User: The target is the ascorbate-specific PTS system EIIA component from Bacillota. Here are the sequences, with each antibody chain numbered sequentially.
Target: MLEELVNTEDIELGLQTNDWEDAIRKSSRRLLEKGAIEQRYVESMIDVVKETGPYFVLGNHIALAHTRPENGATKLGMSFTTLNPPIEFGSENFDPIKLIITFSATDSKAHLLVMSELASILSDEEILEELFRSKTEEAFLSTLINALDE
Starting binder, an antibody Fv (HC and LC): VH: QVQLVQSGAEVKKPGSSVKVSCKASGGNLRGYVDGWVRQAPGQGLEWVGSVILDDGTANYARKFQGRVTITADKSSNIAYMELTSLRFEDTAVYYCARSNPLFQPYPDDPYPLIFDVWGQGTTVTVSS VL: QSALTQPPSASGSPGQSVTISCTGTYNDVEWVNRVSWYQQHAGKVPKLMIFEADIRHSGVPDRFSGSKSGNTASLTVSGLQAEDEADYYCSSYDPSSGTLVFGGGTKLTVL

Predicted starting complex, target first:
Amino acid sequence: MLEELVNTEDIELGLQTNDWEDAIRKSSRRLLEKGAIEQRYVESMIDVVKETGPYFVLGNHIALAHTRPENGATKLGMSFTTLNPPIEFGSENFDPIKLIITFSATDSKAHLLVMSELASILSDEEILEELFRSKTEEAFLSTLINALDE
Amino acid sequence: QVQLVQSGAEVKKPGSSVKVSCKASGGNLRGYVDGWVRQAPGQGLEWVGSVILDDGTANYARKFQGRVTITADKSSNIAYMELTSLRFEDTAVYYCARSNPLFQPYPDDPYPLIFDVWGQGTTVTVSS
Amino acid sequence: QSALTQPPSASGSPGQSVTISCTGTYNDVEWVNRVSWYQQHAGKVPKLMIFEADIRHSGVPDRFSGSKSGNTASLTVSGLQAEDEADYYCSSYDPSSGTLVFGGGTKLTVL
């Protein structure tokens, strides 16, 4: 599933941003351009962080930027954005964020299928360090895909 | 990858208590639920209870209410299950297990109890 | 007793398909949507196979599938292989109370 969902055009390395809100907006541009999400989906993600705090900060310097599909998801999409410098999202224990994964799905089954594949990657510190060190989108993608083939 | 390592086997007398530990390595993600499942010799799996690591909220199977306490220390990534007033029928292998936070699709969804990682089990024997 | 009923045993020959049922015993309209299936080989720890009724956990062969109909969830093992011989447990959880129950288990024998 994930291997078919992501190519090098969905990966952006070393993005410079001003703050967490700017980071969400800039990291969402790939899915906006693909038509996977609408602008109101981006606004929804920002509104949730303002209202309830950085709930999608997962740990290991990763955020999974997403919201409910009725807020403007139109098809399954995923992008990976590394931040340089890393950005504070206001998490007590998990800041700063080095990687934003922006995700959209139209139903809960597709969501959970992708998450089941992603779970082994996001819990493996060696794989994450290799992803964080990637110099090219091709190297990042290769590390990601090879982790799934294990 | 996430690994769960439990404390060693225990031999206990009826009426005493046991406290089993479960240390997680790897998988340092927010929102894990630590669950405890036991299996008596020749029997099936039985859920004992769970704790949400983020806030310490614990829920127990009705059968164990009043005898079990499940806690977690977030800073050390260790969870504990303590079972008191031990009986012969408490003889079992006690597993710790974890439910991955990624199985909670949205923040206002309930915490799922879907155990994708299991410890090696701790044998507790209650004998006089 | 468990609120989830499984047959105590099931069997099939290599290459065939076997279906194991998990049936609720009370009127809970959401429980089938939250069924998970676990495989346990003798002397080993349980392994998650299926969750949310029909989603295969990462790394589980696609010959394992889950389904639901009415108050029954089912695990189907197609293309049966010798290593599929194990105990299989369904579970479901009540998100409002944060509680979980396992079925009694099914011993699958490969003939």
All effects on binding discussed here, like the structures, come from computation, not from experiment. With the starting binder as the template, could HC R30I/D108Y cost the binder some of its grip on the target?

Reply: Yes, the grip is predicted to loosen a great deal, so the template stays. In the template, HC Arg30 in CDR-H1 hydrogen-bonds to the backbone of target Pro54, lies against Tyr55 and Phe94, and pairs backbone to backbone with Leu58. HC Asp108 in CDR-H3 forms a salt bridge with target Arg68. The mutant has no reliable modelled pose, so its new contacts can't be read. Ile30 can't make a side-chain hydrogen bond and Tyr108 has no negative charge to offer Arg68, which may be part of the problem.

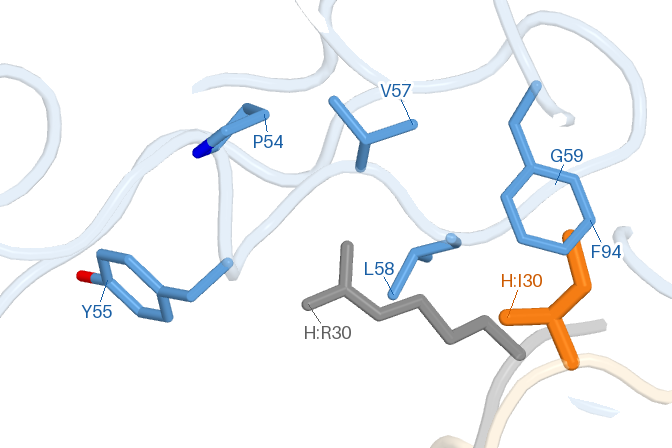
HC R30I beside target Pro54, Tyr55, Val57, Leu58, Gly59 and Phe94, with the old side chain gray, the new one orange and the target's residues blue. The close-ups each come from a single predicted structure, whose polar contacts are dashed; a bond that most other predictions lack is treated as absent in the text.

User: Quick sanity check on HC Y106W/D108E: gain, loss, or wash?

Reply: Loss, by the predictions, and the template is unchanged. Both residues are in CDR-H3. Tyr106 touches target His66, Thr67, Arg68, Pro69 and His111. Trp106 gives up His66 but adds Ala105, Asp107 and Ser108, so it makes more contacts, not fewer. Glu108, though still negative, swaps the salt bridge with Arg68 for a hydrogen bond to Thr67. Losing that charge pairing may outweigh the wider aromatic contact, but the two mutations weren't separated.

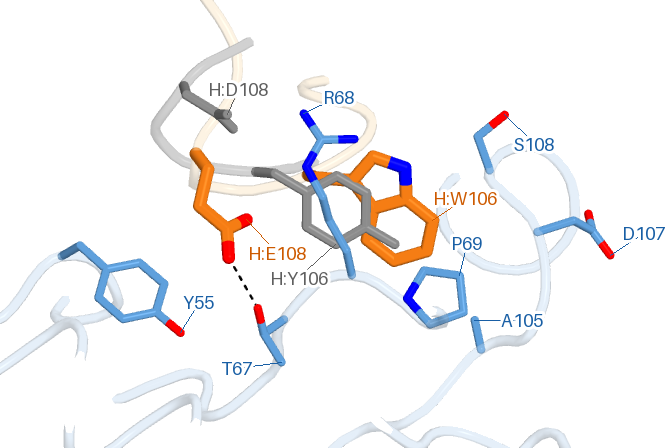
HC Y106W/D108E near target Tyr55, Thr67, Arg68, Pro69, Ala105, Asp107 and Ser108.

User: Would HC L29F/P105L/P112H tighten or loosen the grip on the target?

Reply: Tighten it, the model predicts, and this mutant becomes the template. In CDR-H1, Leu29 touches target Leu58 and Gly59; Phe29 also reaches Asn60 and Leu122. In CDR-H3, Leu105 keeps the backbone hydrogen bond to His66 and the contacts with His111 and Leu112 that Pro105 had, and adds Ser108. His112 now meets Leu112, where Pro112 had no steady contact. Larger nonpolar side chains at 29 and 105 plausibly suit this partly greasy surface, though the gain belongs to all three together.

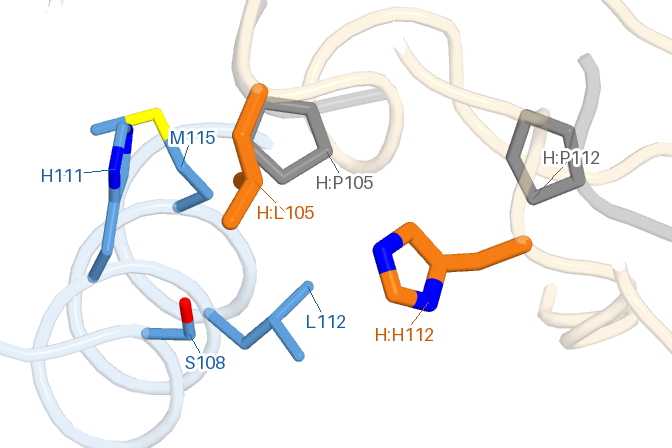
HC P105L/P112H near target Ser108, His111, Leu112 and Met115.

User: If you tried HC G26Y/L105H in the binder, what outcome for binding would you anticipate?

Reply: A decline is predicted, so Gly26 and Leu105 stay in the template. Gly26, in CDR-H1, only grazes target Glu125, while Tyr26 settles against Ser123. His105 keeps the backbone hydrogen bond to His66 and gains a hydrogen bond to His111, but loses Ser108 and Leu112. Neighbouring HC Tyr106 also lets go of His111. A polar ring is probably a poorer match for Leu112 than leucine is.

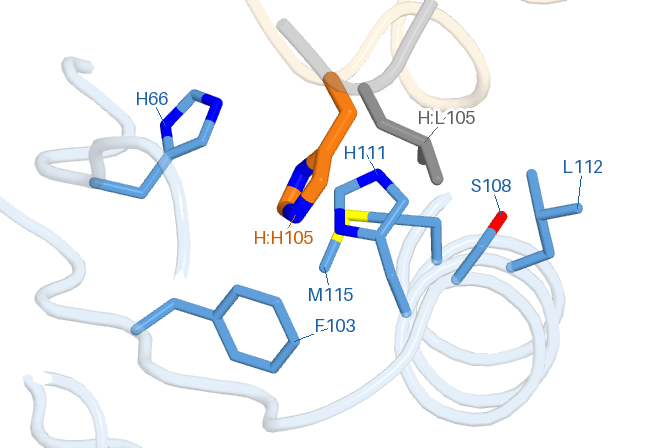
HC L105H near target His66, Phe103, Ser108, His111, Leu112 and Met115.

User: Could HC F29L/L105P/LC D94T cost the binder some of its grip on the target?

Reply: Yes, the grip is expected to loosen, and the template holds. Leu29 retreats to target Leu58 and Gly59, losing Asn60 and Leu122. Pro105 keeps its backbone hydrogen bond to His66 but touches only His111, no longer Ser108 or Leu112. LC residue 94, in CDR-L3, has no steady target contact as Asp or Thr. The smaller nonpolar surface at 29 and 105 is a likely contributor.

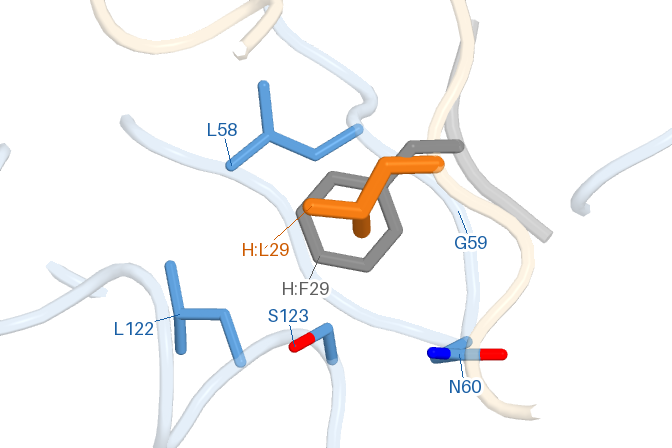
HC F29L near target Leu58, Gly59, Asn60, Leu122 and Ser123.

User: Quick sanity check on HC I114L/LC D94S: gain, loss, or wash?

Reply: Gain, as predicted, and the template now carries both mutations. Ile114, late in CDR-H3, has no steady target contact; Leu114 rests on target Leu112. LC Ser94, like Asp94, touches nothing steadily. Elsewhere, the backbone of HC Pro107 gains a hydrogen bond to target Arg68, and LC Lys68 no longer sits near the like-charged target Lys109. The new leucine-to-leucine contact may help, but the share due to each mutation is unknown.

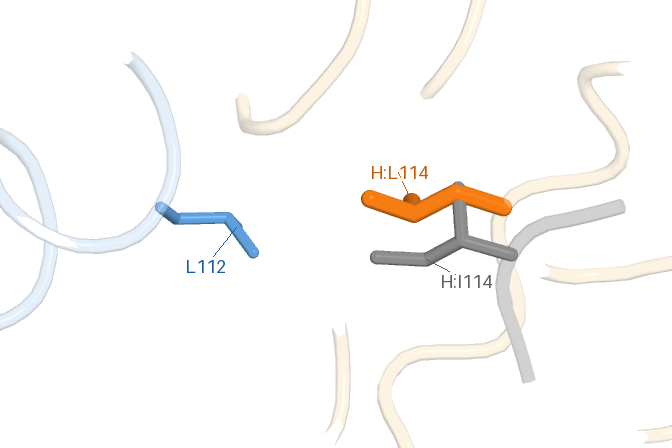
HC I114L near target Leu112.

User: Would HC R30L/L105F/LC F51K tighten or loosen the grip on the target?

Reply: Loosen it, and by a wide margin in the predictions; the template is kept. There, Arg30 hydrogen-bonds to the backbone of target Tyr55 and Val57, Leu105 covers Ser108, His111 and Leu112, and LC Phe51, a framework residue, lies on Leu112 and Ser116. The mutant's pose is too uncertain to show what replaces these contacts. One plausible fault is Lys51, which puts a positive charge where a nonpolar ring had met Leu112.

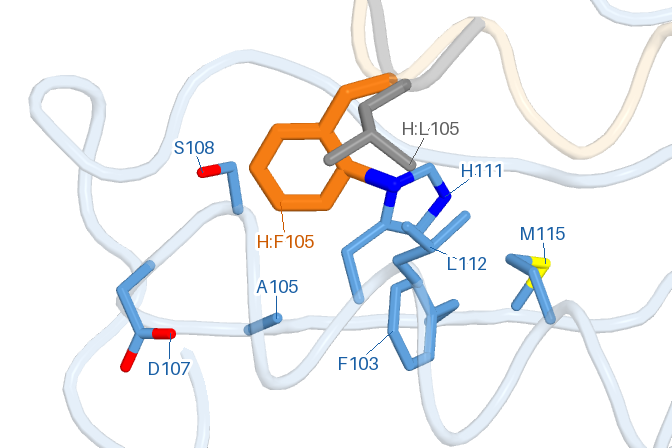
HC L105F near target Phe103, Ala105, Asp107, Ser108, His111, Leu112 and Met115.

User: If you tried HC R30E/L53S in the binder, what outcome for binding would you anticipate?

Reply: An improvement is predicted, and the mutant becomes the template. The contacts don't explain it. Glu30 keeps the backbone pairing with target Leu58 and the contact with Phe94, but loses Arg30's hydrogen bonds to the backbone of Tyr55 and Val57 and its contact with Tyr55. Residue 53, in CDR-H2, has no steady target contact before or after. HC Phe29 also leaves Leu58, and the hydrogen bond from Pro107's backbone to Arg68 disappears.

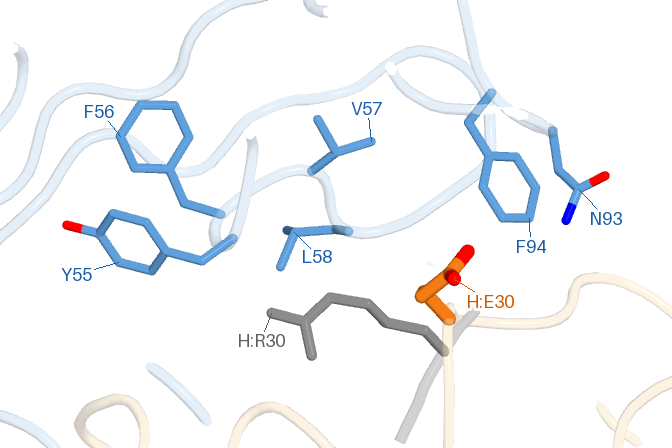
HC R30E near target Tyr55, Phe56, Val57, Leu58, Asn93 and Phe94.

User: Could HC F29M/L102S/P107R cost the binder some of its grip on the target?

Reply: Yes, a large predicted loss, so none of the three enters the template. In the template, Phe29 now lies on target Leu122 and Ser123, Leu102 in CDR-H3 sits among Leu58, Met115, Leu118 and Ala119, and Pro107 touches Tyr55. No trustworthy pose emerges for the mutant. Small, polar Ser102 is a poor chemical match for that mostly nonpolar pocket, which may account for some of the loss.

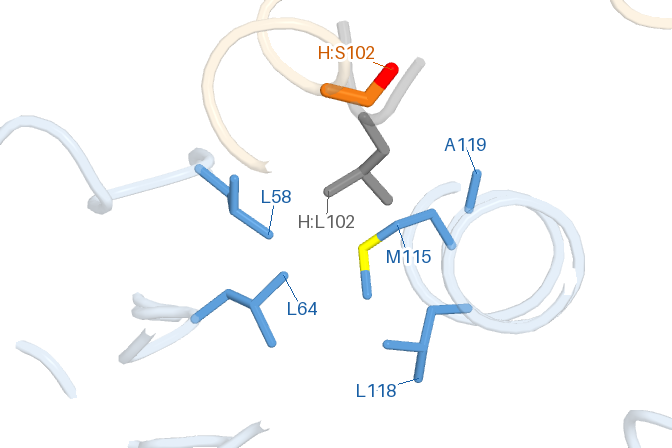
HC L102S near target Leu58, Leu64, Met115, Leu118 and Ala119.

User: Quick sanity check on HC F103W/LC I55F: gain, loss, or wash?

Reply: Loss, and a large one by prediction; the template remains. Both new side chains keep their predecessors' contacts: residue 103 in CDR-H3 with target Leu112 and Ser116, and LC residue 55 in CDR-L2 with Lys109 and Leu113. The damage shows nearby, where HC Phe29 loses Leu122, Asn100 loses Ala119 and Leu114 loses Leu112. The bulkier rings may be disturbing their neighbours.

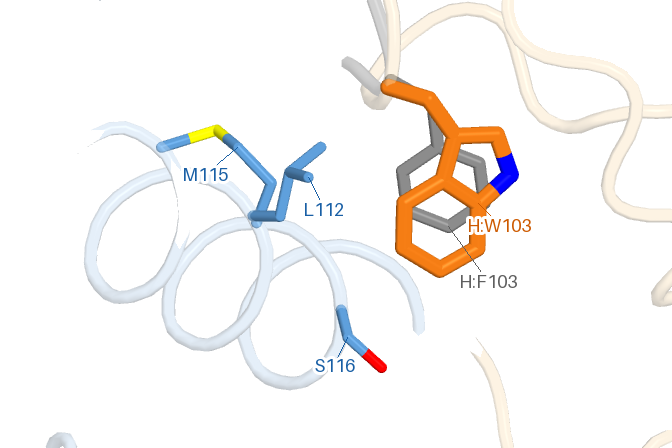
HC F103W near target Leu112, Met115 and Ser116.

User: Would HC F103W/L105H tighten or loosen the grip on the target?

Reply: Loosen it, again strongly, according to the model, leaving the template as it was. Trp103 keeps target Leu112 but trades Ser116 for Met115. His105 retains only the backbone hydrogen bond to His66, with its side-chain contacts gone. Phe29 regains Leu58, but Gln1 loses its backbone pairing with Ser123, Asn100 loses Ala119 and Leu102 loses Leu118. Replacing nonpolar Leu105 with a polar ring probably contributes.

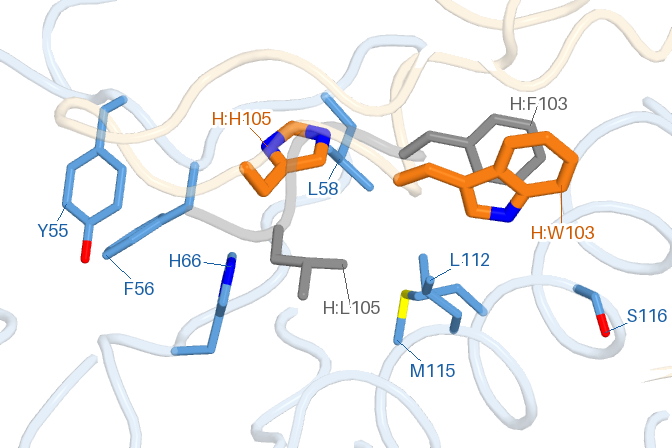
HC F103W/L105H near target Tyr55, Phe56, Leu58, His66, Leu112, Met115 and Ser116.

User: If you tried HC L105V/L114I in the binder, what outcome for binding would you anticipate?

Reply: A steep decline is predicted, and both leucines stay in the template. Val105 holds the backbone hydrogen bond to His66 and the contact with His111, but not Ser108 or Leu112. Ile114 just grazes Leu112. Gln1 and Asn100 again lose their partners, Ser123 and Ala119, while Leu102 swaps Leu118 for Leu122. Valine is shorter than leucine, which likely explains its reduced reach.

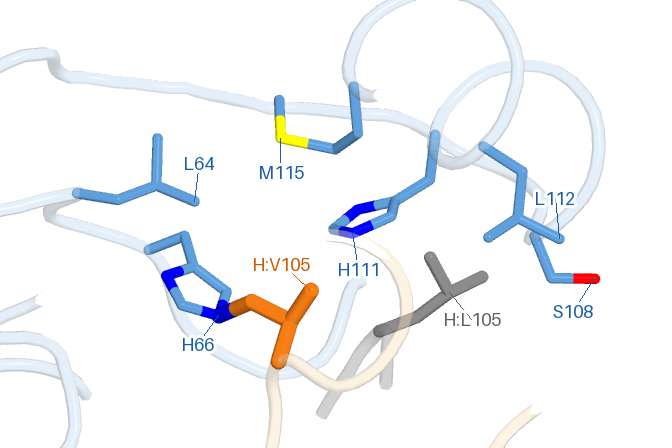
HC L105V near target Leu64, His66, Ser108, His111, Leu112 and Met115.

User: Could HC E30P/F103H/L105V cost the binder some of its grip on the target?

Reply: Yes, the predicted grip loosens greatly, and the template is retained. It has Glu30 paired through its backbone with target Leu58, Phe103 on Leu112 and Ser116, and Leu105 on Ser108, His111 and Leu112. The mutant can't be placed with confidence, so what becomes of these contacts is unclear. Proline lacks the backbone N–H of other residues, which could compromise the pairing at Leu58.

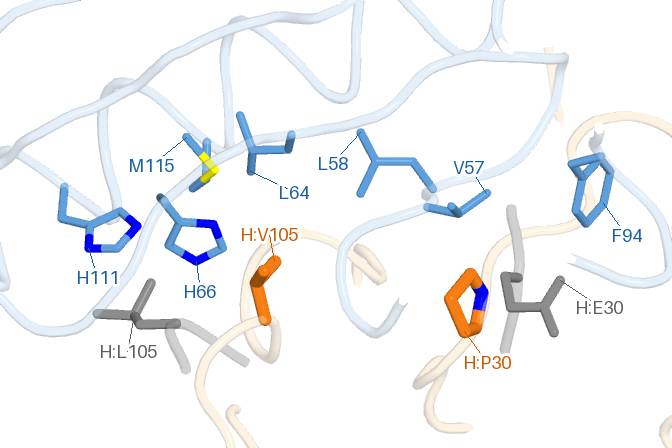
HC E30P/L105V near target Val57, Leu58, Leu64, His66, Phe94, His111 and Met115.

User: Quick sanity check on HC F103N/LC E52M: gain, loss, or wash?

Reply: Loss, predicted to be large, so the template stands. Asn103 still touches target Leu112 but drops Ser116. LC Met52, in CDR-L2, stays on Leu112 just as Glu52 does. Leu105 shifts towards His66 and away from Ser108 and Leu112, and Asn100 loses Ala119. Exchanging an aromatic ring for a small polar side chain at 103 is a reasonable suspect.

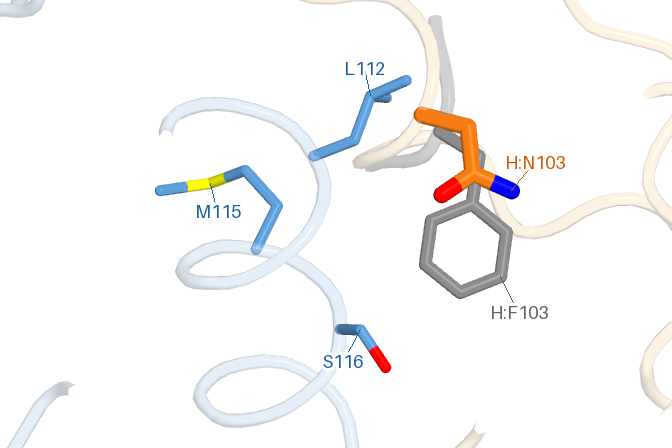
HC F103N near target Leu112, Met115 and Ser116.

User: Would HC P107I/L114A/LC F51M tighten or loosen the grip on the target?

Reply: Loosen it, with another large predicted drop; the template doesn't change. Ile107 still touches target Tyr55, but Ala114 no longer reaches Leu112, and LC Met51 hardly meets Leu112 or Ser116. HC His112 also leaves Leu112, Phe29 leaves Ser123 and Asn100 leaves Ala119. LC Ile55 gains Leu112, and the backbone of LC Ser58 gains a hydrogen bond to Ser116. Thinner nonpolar cover over Leu112 may be what counts.

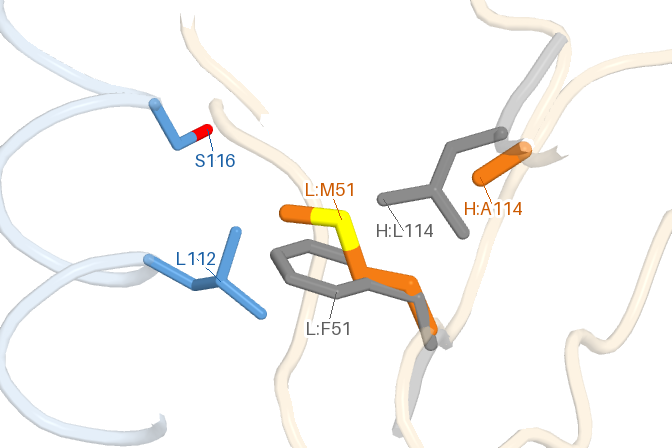
HC L114A/LC F51M near target Leu112 and Ser116.

User: Which design finishes best, and what does this target want from a binder?

Reply: The best is the template set by HC R30E/L53S, predicted to bind far better than the starting binder. Relative to the start it carries HC L29F/R30E/L53S/P105L/P112H/I114L/LC D94S.
Final binder: VH: QVQLVQSGAEVKKPGSSVKVSCKASGGNFEGYVDGWVRQAPGQGLEWVGSVISDDGTANYARKFQGRVTITADKSSNIAYMELTSLRFEDTAVYYCARSNPLFQLYPDDPYHLLFDVWGQGTTVTVSS VL: QSALTQPPSASGSPGQSVTISCTGTYNDVEWVNRVSWYQQHAGKVPKLMIFEADIRHSGVPDRFSGSKSGNTASLTVSGLQAEDEADYYCSSYSPSSGTLVFGGGTKLTVL

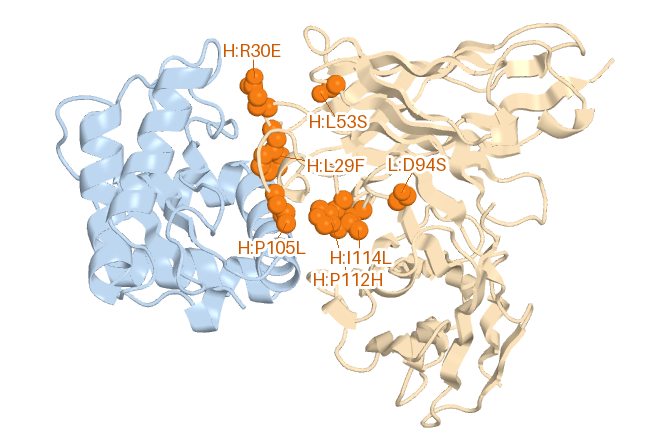
The whole final complex, with the target pale blue, the binder pale orange and the side chains that differ from the start as orange spheres.

The predictions favor a nonpolar patch centred on target Leu112. HC Phe103, Leu105 and Leu114 and LC Phe51 all meet it. At 105, leucine fares better than proline, histidine, phenylalanine or valine; at 103, tryptophan, histidine and asparagine all accompany large losses. Keep leucine at 114 and phenylalanine at LC 51. HC Phe29 is favored over leucine or methionine, near Leu122 and Ser123, and HC Leu102 should stay nonpolar among Leu58, Met115, Leu118 and Ala119.

Charge matters at the edges: HC Asp109 pairs with target Arg68, and LC Asp54 with Lys109. Neither was varied, but both are sensible to keep. At HC 30, glutamate comes with a gain, while isoleucine, leucine and proline come with large losses. Avoid polar or shortened side chains facing Leu112, and don't assume a larger ring helps, even when it keeps its contacts. Every mutant combined mutations, so these single-position lessons remain tentative.